Binder design against a Knr4/Smi1-like protein

The target is a Knr4/Smi1-like domain-containing protein from Archangiaceae: MPIQWRKYLWDEPRLATPQEFEQLEHQWGVTLPEDYKRVAAAHQGMTPEPGVFDVGRGTNVISVLLTVSGDAGQDDYSAKGAFEVLKPHVPEGIYPFAETPGGEFVCFDYRESQRRPRIVLVTVEMDIHPIANSFSDFLTALQQPPLPSP

The starting design is an 88-residue minibinder: MKRYYVKVSRRDGEIAAHPAVPPSDEPLSEEEVERLLERAKENAEELFEEFGLSPAEARALMSLFAGARRVAEGESGDNRIKVFELEV

Structure prediction before any mutation:
């Protein structure tokens, strides 16, 4: 049940500051969920264990929480940089916060609520798949990899 | 001119993608598309070994796939396969 956060991007994890979240919120024009900000402040650039989530009829995995501290032009794992990749291809209101091993993005989806974004997966073919109704629900649903199939 | 791509994805989140045939002035028939799908199902593991995508490579393909039409899809074990058609 508790998530263990493993190092992924940096040998020494960096804490994100409230100012860095305020800058991101300003640039995206949204208010990010408070529970996300607490988790990302401590664990940006890290991998959750367990990290498997249901989506559609299958599963996917979080490889890394995108960083809030990074610059779009200099960090492939920044949320800001990931948004620049997605922006031409998705409706307004879709903002990435995590990446999968296949380079697809787990995103906040504000299209139906400016205050309570849903969680969706955006695939490389620009399909948008629902995952969860909130960041808290998303984290609570993370599960261990299944045992090998018979 | 038409181009065709096969995308294979796994339950662990990894993907592979590769051009399925050379570009052609004529679109593939439904039967030819289904043969591509079946071939991809049979060869899914080889596609990953040769054409698995890093996150950076996948990001580079997003603009390409944004113009694509899904023309077939299927499953083989834990693999999910999609075939896309692009107008060039």
């Amino acid at each position: 049940m508790p998530i263990q956060w493993r190092k992924y991007l940096w040998d020494e994890p960096r804490l994100a500051t409230p100012q860095e979240f305020e800058q991101l919120e300003h640039q995206w024009g949204v208010t990010l969920p408070e529970d996300y900000k607490r988790v990302a402040a401590a664990h940006q650039g890290m991998t959750p264990e367990p990290g498997v989530f249901d989506v559609g009829r299958g599963t996917n995995v979080i490889s890394v929480l995108l960083t809030v501290s990074g610059d779009a032009g200099q960090d492939d794992y920044s949320a800001k940089g990931a948004f620049e990749v997605l922006k031409p291809h998705v409706p307004e209101g879709i903002y990435p916060f995590a990446e999968t091993p296949g380079g697809e993005f787990v995103c906040f989806d504000y299209r139906e609520s400016q205050r309570r974004p849903r969680i969706v997966l955006v695939t490389v073919e620009m399909d948008i798949h629902p995952i969860a109704n909130s960041f808290s629900d998303f984290l609570t649903a993370l599960q261990q990899p299944p045992l090998p199939s018979p | 001119m038409k181009r065709y791509y096969v995308k294979v994805s796994r339950r662990d989140g990894e993907i592979a993608a590769h051009p399925a045939v050379p570009p052609s002035d004529e679109p593939l028939s439904e039967e030819e598309v289904e043969r591509l799908l079946e071939r991809a199902k049979e060869n899914a593991e080889e596609l990953f070994e040769e054409f698995g995508l890093s996150p950076a490579e996948a990001r580079a393909l997003m603009s390409l796939f944004a113009g694509a039409r899904r023309v077939a899809e299927g499953e083989s074990g834990d693999n999910r396969i999609k075939v896309f058609e692009l107008e060039v």

The site on the target combines nonpolar side chains (V85, L86, F105, V124, M126), a loop around G102 and several acids (E99, E104, E125, D127). The binder's second helix lies against it through P55, R59, M62 and F65, while binder residues 11 to 15 run along target T59 and the G102 loop. Binder K7, R70 and K82 form salt bridges with the acids. All structures and binding effects described here come from computation, and none was measured in a laboratory.

Trial 1. What happens with I15K+S63V, changes in the binder's second strand and second helix? Result: The variant is predicted to bind far worse than the starting design, which remains the running best. I15 packs against target G102 and V124, while S63 only grazes target H89; the variant cannot be placed reliably. A charge on that nonpolar contact is a plausible cause, but the two changes are not separated.

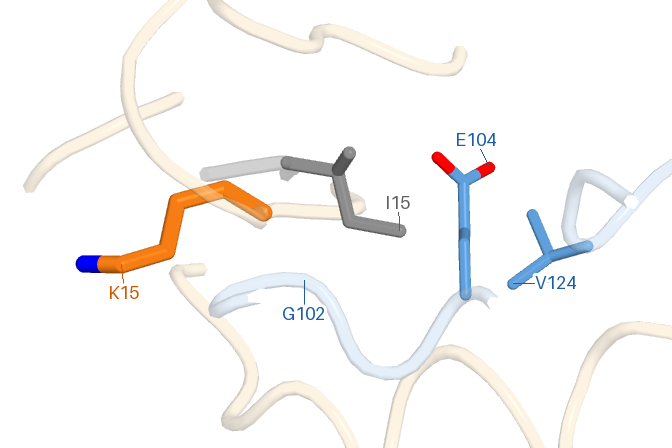
I15K near target G102, E104 and V124, with the variant laid onto the earlier pose, the old side chain gray, the new one orange and target residues blue. In every panel, a dashed line is a polar contact in that particular model; the discussion ignores those that don't recur across predictions.

Trial 2. How does R11P, in a binder loop, fare? Result: It is predicted to be beneficial and becomes the running best. Arginine makes two hydrogen bonds, one from its side chain to the backbone of target R57 and one from its backbone to target T59. Proline keeps only the second. Its ring restricts backbone rotation, so it may hold the loop in a suitable shape, outweighing the lost bond.

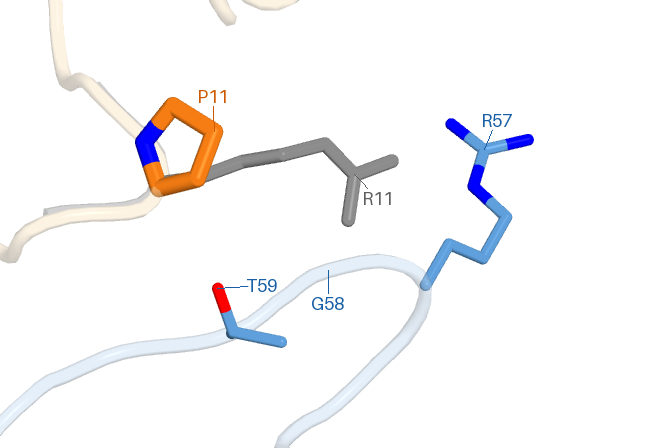
R11P beside target R57, G58 and T59.

Trial 3. What about I15K+M62F, the latter in the second helix? Result: The pair underperforms badly in silico and is dropped. Binder I15 rests on target G102 and V124, and binder M62 on target F105, V124 and M126; afterwards no dependable pose emerges. A rigid ring may fit poorly where flexible methionine sits, though the lysine could equally be responsible.

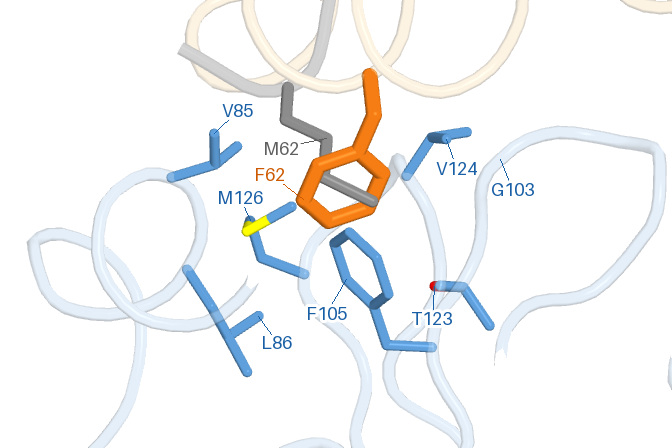
M62F among target V85, L86, G103, F105, T123, V124 and M126.

Trial 4. Does V33A, in the binder's first helix, make a difference? Result: It is predicted to be neutral, and the running best keeps its valine. Neither side chain holds a lasting contact with the target, so the two missing methyl groups have no direct role at the interface.

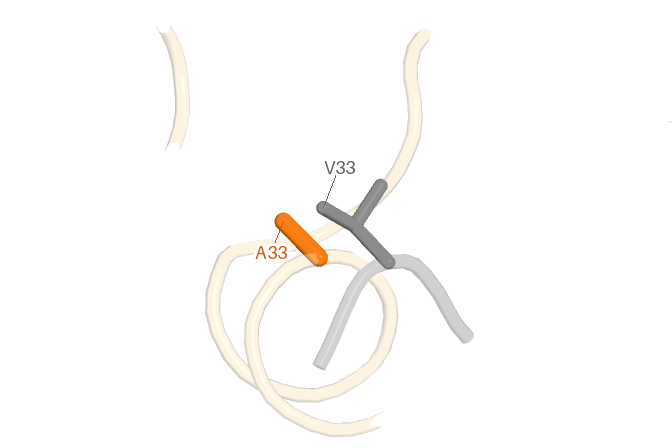
V33A, with no target residue near enough to draw.

Trial 5. What comes of V21E+F48L, in a binder loop and the first helix? Result: The modelled interaction gets stronger, and this variant, which retains P11, is the new running best. Neither position touches the target consistently, before or after, so the contacts do not explain the gain. An effect on the binder's own fold is possible, and neither change can take the credit alone.

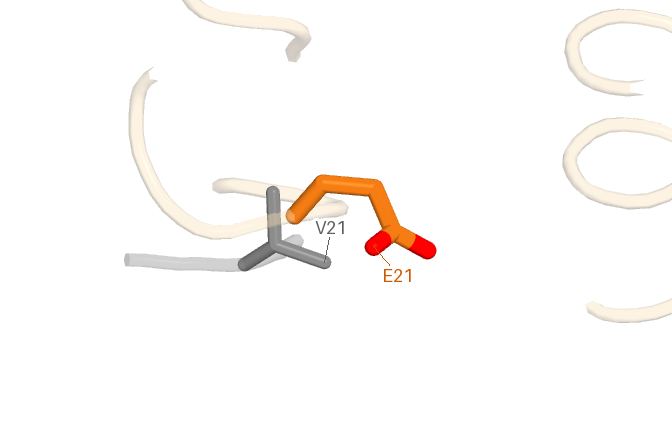
V21E, with no target residue within drawing range.

Trial 6. How does the binder respond to R70Q+K82E, on its third and fourth strands? Result: It is far less likely to bind, by the model, and both changes are discarded. R70 forms a salt bridge with target D127, and K82 with target E125 and D127. The variant has no trustworthy pose. Removing one positive charge and reversing another probably turns attraction to this acidic patch into repulsion.

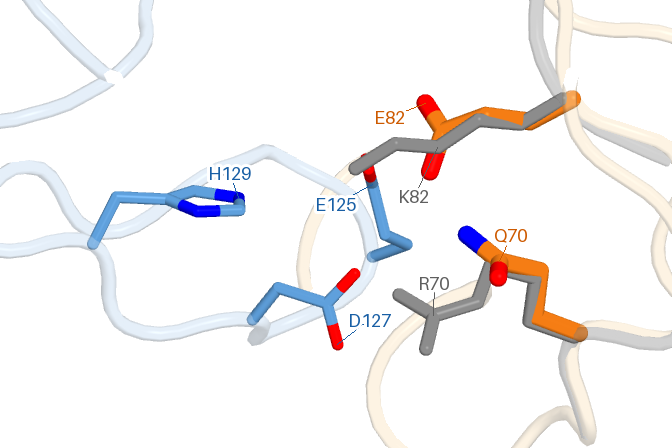
K82E and R70Q near target E125, D127 and H129, with the variant laid onto the earlier pose.

Trial 7. And A58G+R70K, in the second helix and third strand? Result: The pair is predicted to be strongly deleterious, so the running best stands. Binder A58 packs on target G103, whereas glycine only brushes G102, G103 and V124. Lysine keeps the charge of R70 but loses its bridge to target D127. Binder I15 also loses its packing on target E104, and binder P55 on target G103. Glycine may loosen the helix, or lysine may lack arginine's reach; the trial cannot tell which matters more.

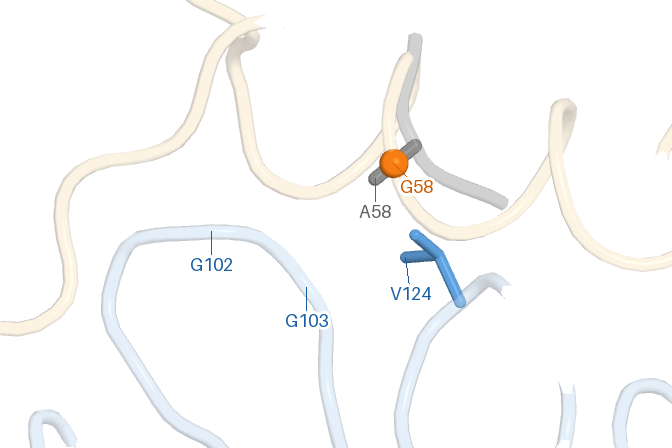
A58G beside target G102, G103 and V124.

Trial 8. What follows from M62L+F65R, both in the second helix? Result: The modelled interaction gets much weaker, and the pair is set aside. Binder M62 lies on target F105, V124 and M126, and binder F65 on target V124 and E125. With both replaced, the model cannot settle on a pose. Two neighbouring contacts with V124 change at once, so either could be the cause.

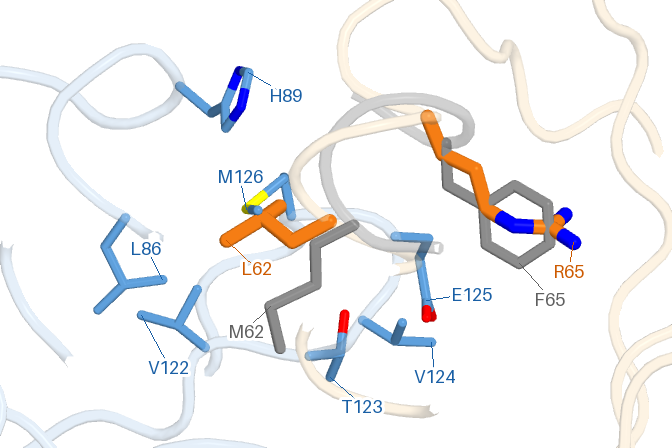
M62L and F65R near target L86, H89 and V122 to M126, with the variant laid onto the earlier pose.

Trial 9. What does M62R do by itself? Result: It is predicted to bind far worse and is not kept. Arginine forms a salt bridge with target E99 and packs on G103 and F105, giving up methionine's contacts with V124 and M126. The pose shifts: binder A58 gains target G102 and binder R59 gains packing on target Y77 and E99, but binder K7 loses its bridge to target E104 and its packing on V124 and E125. The charge seems to pull the binder away from its nonpolar seat, and a new salt bridge does not repay that.

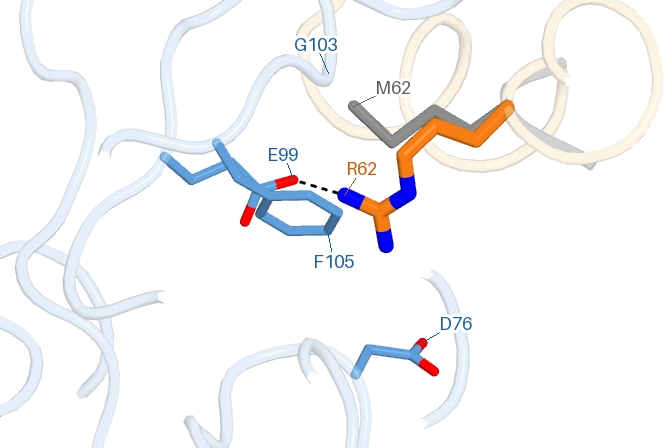
M62R near target D76, E99, G103 and F105, with the old binder laid onto the new pose.

Trial 10. Back in the binder loop, what is the effect of P11A? Result: Alanine underperforms by a wide margin in silico, and proline stays. The backbone hydrogen bond to target T59 disappears, leaving a faint touch on target V61. Alanine has neither proline's rigidity nor the side-chain hydrogen bond of the original arginine, so the loop may have nothing to keep it in place.

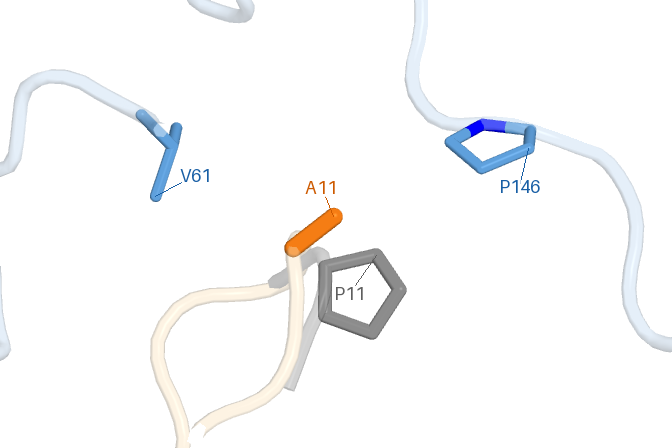
P11A with target V61 and P146, the old binder laid onto the new pose.

Trial 11. How does M62L fare alone? Result: The change is predicted to be highly deleterious, so M62 remains. Methionine's packing on target F105, V124 and M126 gives way to an uncertain pose, even with binder F65 intact. Leucine is nonpolar and similar in size, which suggests that shape matters here: a branched side chain may not follow the path of a slender, flexible one.

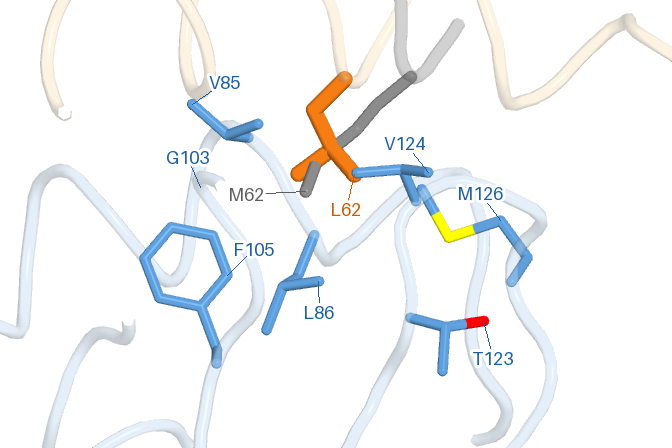
M62L among target V85, L86, G103, F105, T123, V124 and M126.

Trial 12. What of P11I? Result: This variant is much less likely to bind, by the model, and is dropped. Proline's backbone bonds to target T59, while the isoleucine variant finds no reliable placement. Extra nonpolar bulk apparently replaces neither the ring's constraint nor arginine's hydrogen bond.

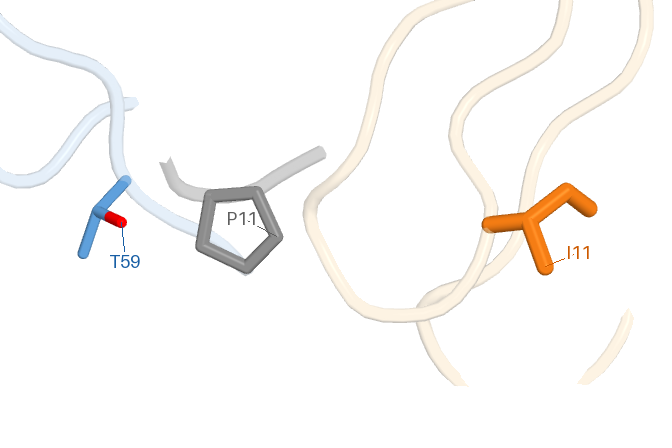
P11I beside target T59, with the variant laid onto the earlier pose.

Trial 13. What happens with F65R alone? Result: Predicted binding is far worse, and phenylalanine stays. The binder's ring packs on target V124 and E125; with arginine, no convincing pose appears. A positive charge might seem suited to E125, but the position probably needs a broad nonpolar face to cover V124 and the carbon chain of the glutamate. Each change from trial 8 is thus damaging on its own in the model.

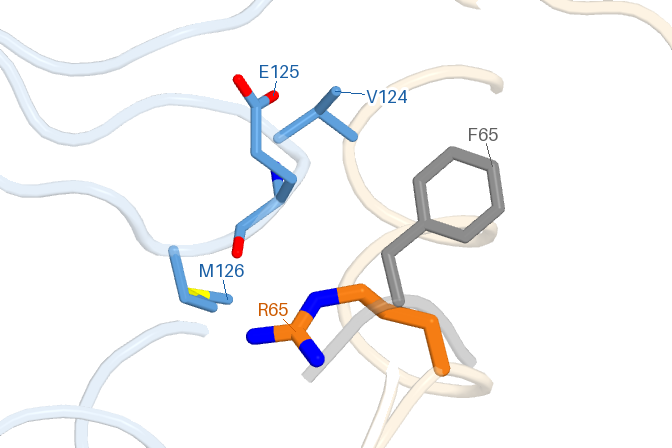
F65R near target V124, E125 and M126, with the variant laid onto the earlier pose.

Trial 14. How about G13S+R59V, in the second strand and second helix? Result: The modelled interaction weakens sharply, leaving the running best unchanged. Binder G13 makes a backbone-to-backbone hydrogen bond with target G102. Binder R59 bonds to the backbone of target D76, packs on V85 and F105, and forms a salt bridge with E99. The variant's placement is unresolved. Valine cannot supply arginine's polar contacts, and serine may crowd the close backbone approach, but their separate effects are unknown.

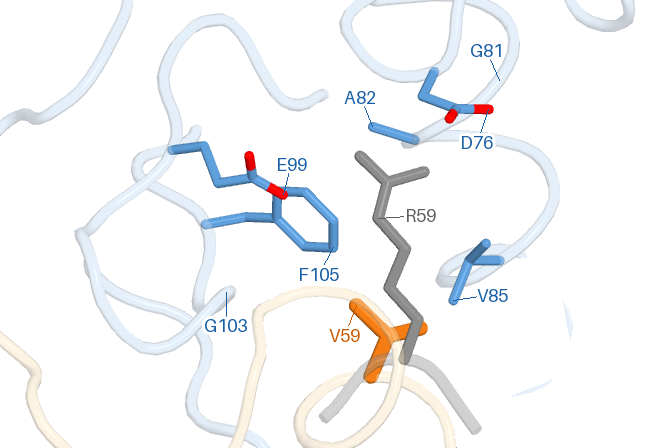
R59V near target D76, V85, E99 and F105, with the variant laid onto the earlier pose.

Trial 15. What if F65R comes with a binder loop change, as P22R+F65R? Result: The pair is predicted to bind far worse and is not carried forward. Position 22 has no stable target contact with either residue. There is a pose this time, but R65 only skims target V124 and E125, where phenylalanine packs. Binder K82 loses its bridges to target E125 and D127, and binder I15 its packing on target E104. As in trial 13, the ring seems to be needed, perhaps also to position nearby contacts.

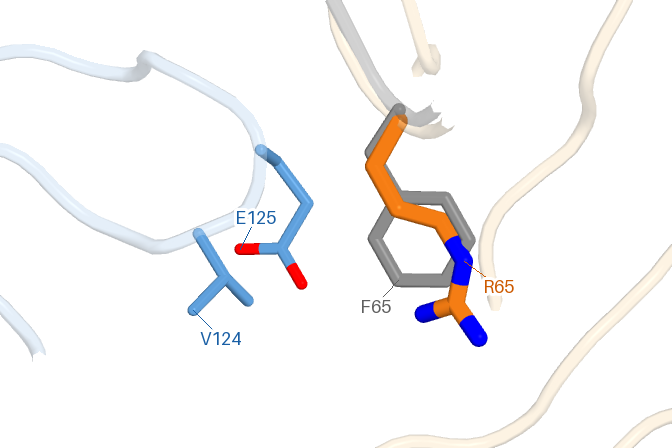
F65R beside target V124 and E125.

Trial 16. Does S63A, in the second helix, matter? Result: Predicted binding is about the same, and the running best keeps serine. Both residues just graze target H89, so the hydroxyl appears to add little. This makes I15K the likelier culprit in trial 1, although valine is bulkier than alanine and could behave differently.

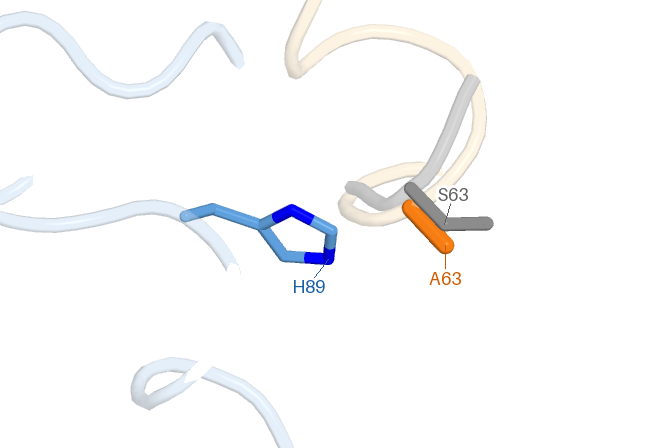
S63A beside target H89.

Trial 17. What does L61M do in the same helix? Result: It performs on a par with the running best in silico and is not adopted. Binder L61 has a marginal contact with target V124, and methionine has no persistent one. Exchanging these two residues matters greatly at position 62 and hardly at all next door, probably because 61 lies at the edge of the interface.

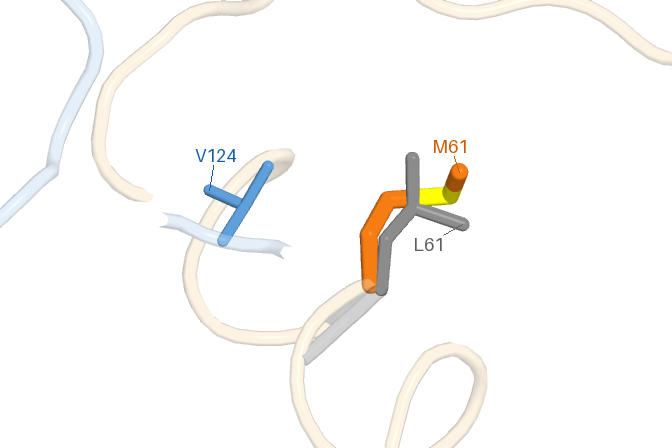
L61M near target V124.

Trial 18. And F84N, on the binder's fourth strand? Result: The change is predicted to be neutral, so F84 stays. Its ring packs on target E125, and asparagine lets that contact go. The contact appears dispensable, perhaps because binder K7, F65 and K82 already engage the same glutamate.

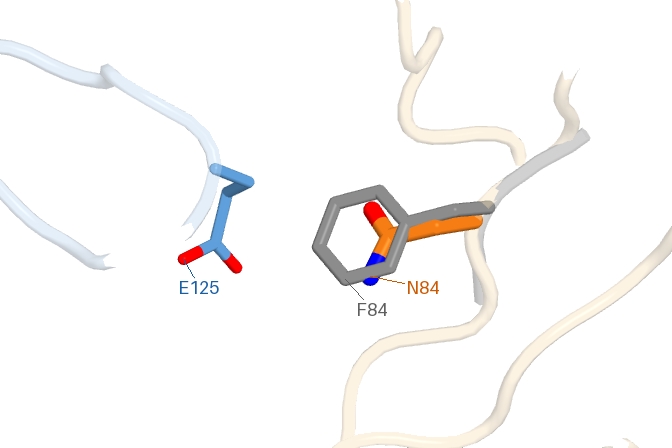
F84N near target E125.

Trial 19. What does V33A do now that the binder carries E21 and L48? Result: It outperforms the running best in silico and takes its place. Position 33 still makes no lasting contact with the target, so the contacts offer no explanation. The same change is neutral in trial 4; the difference may reflect the altered binder or simply variation between predictions.

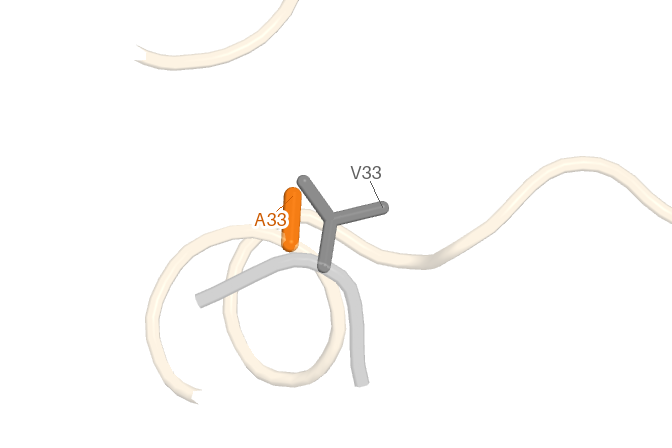
V33A, with no target residue close enough to show.

The overall best design carries R11P+V21E+V33A+F48L and is predicted to bind far better than the start, with a confidently modelled interface: MKRYYVKVSRPDGEIAAHPAEPPSDEPLSEEEAERLLERAKENAEELLEEFGLSPAEARALMSLFAGARRVAEGESGDNRIKVFELEV

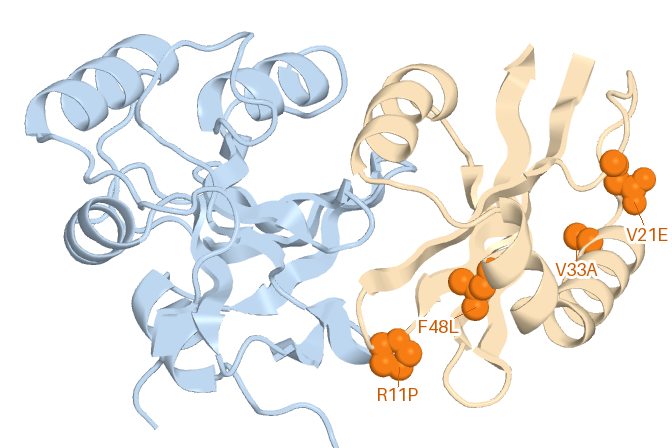
The final complex, with the target pale blue, the binder pale orange and the side chains that differ from the start as orange spheres.

So what does this target want? The predictions favor a flexible, unbranched nonpolar side chain at binder position 62, where methionine lies on target V85, F105, V124 and M126, and an aromatic ring at 65 over target V124 and E125. They disfavor leucine or arginine at 62 and arginine at 65. At 11 they favor proline, with its backbone bonded to target T59, ahead of arginine and far ahead of alanine or isoleucine.

With less certainty, since these positions change only in pairs, they favor keeping binder G13 against target G102, nonpolar I15 on target V124, A58 against target G103, and R59 reaching target D76 and E99. The acidic patch at target E125 and D127 appears to suit positive partners, so binder K82 and R70 are best retained and an acid there avoided, although the R70 bridge is not seen in the final model. Binder K7 bridges target E104 and E125 but is never varied. Binder positions 61, 63 and 84 tolerate L61M, S63A and F84N, while the predicted gains from changes at 21, 33 and 48 arise away from the target and remain unexplained.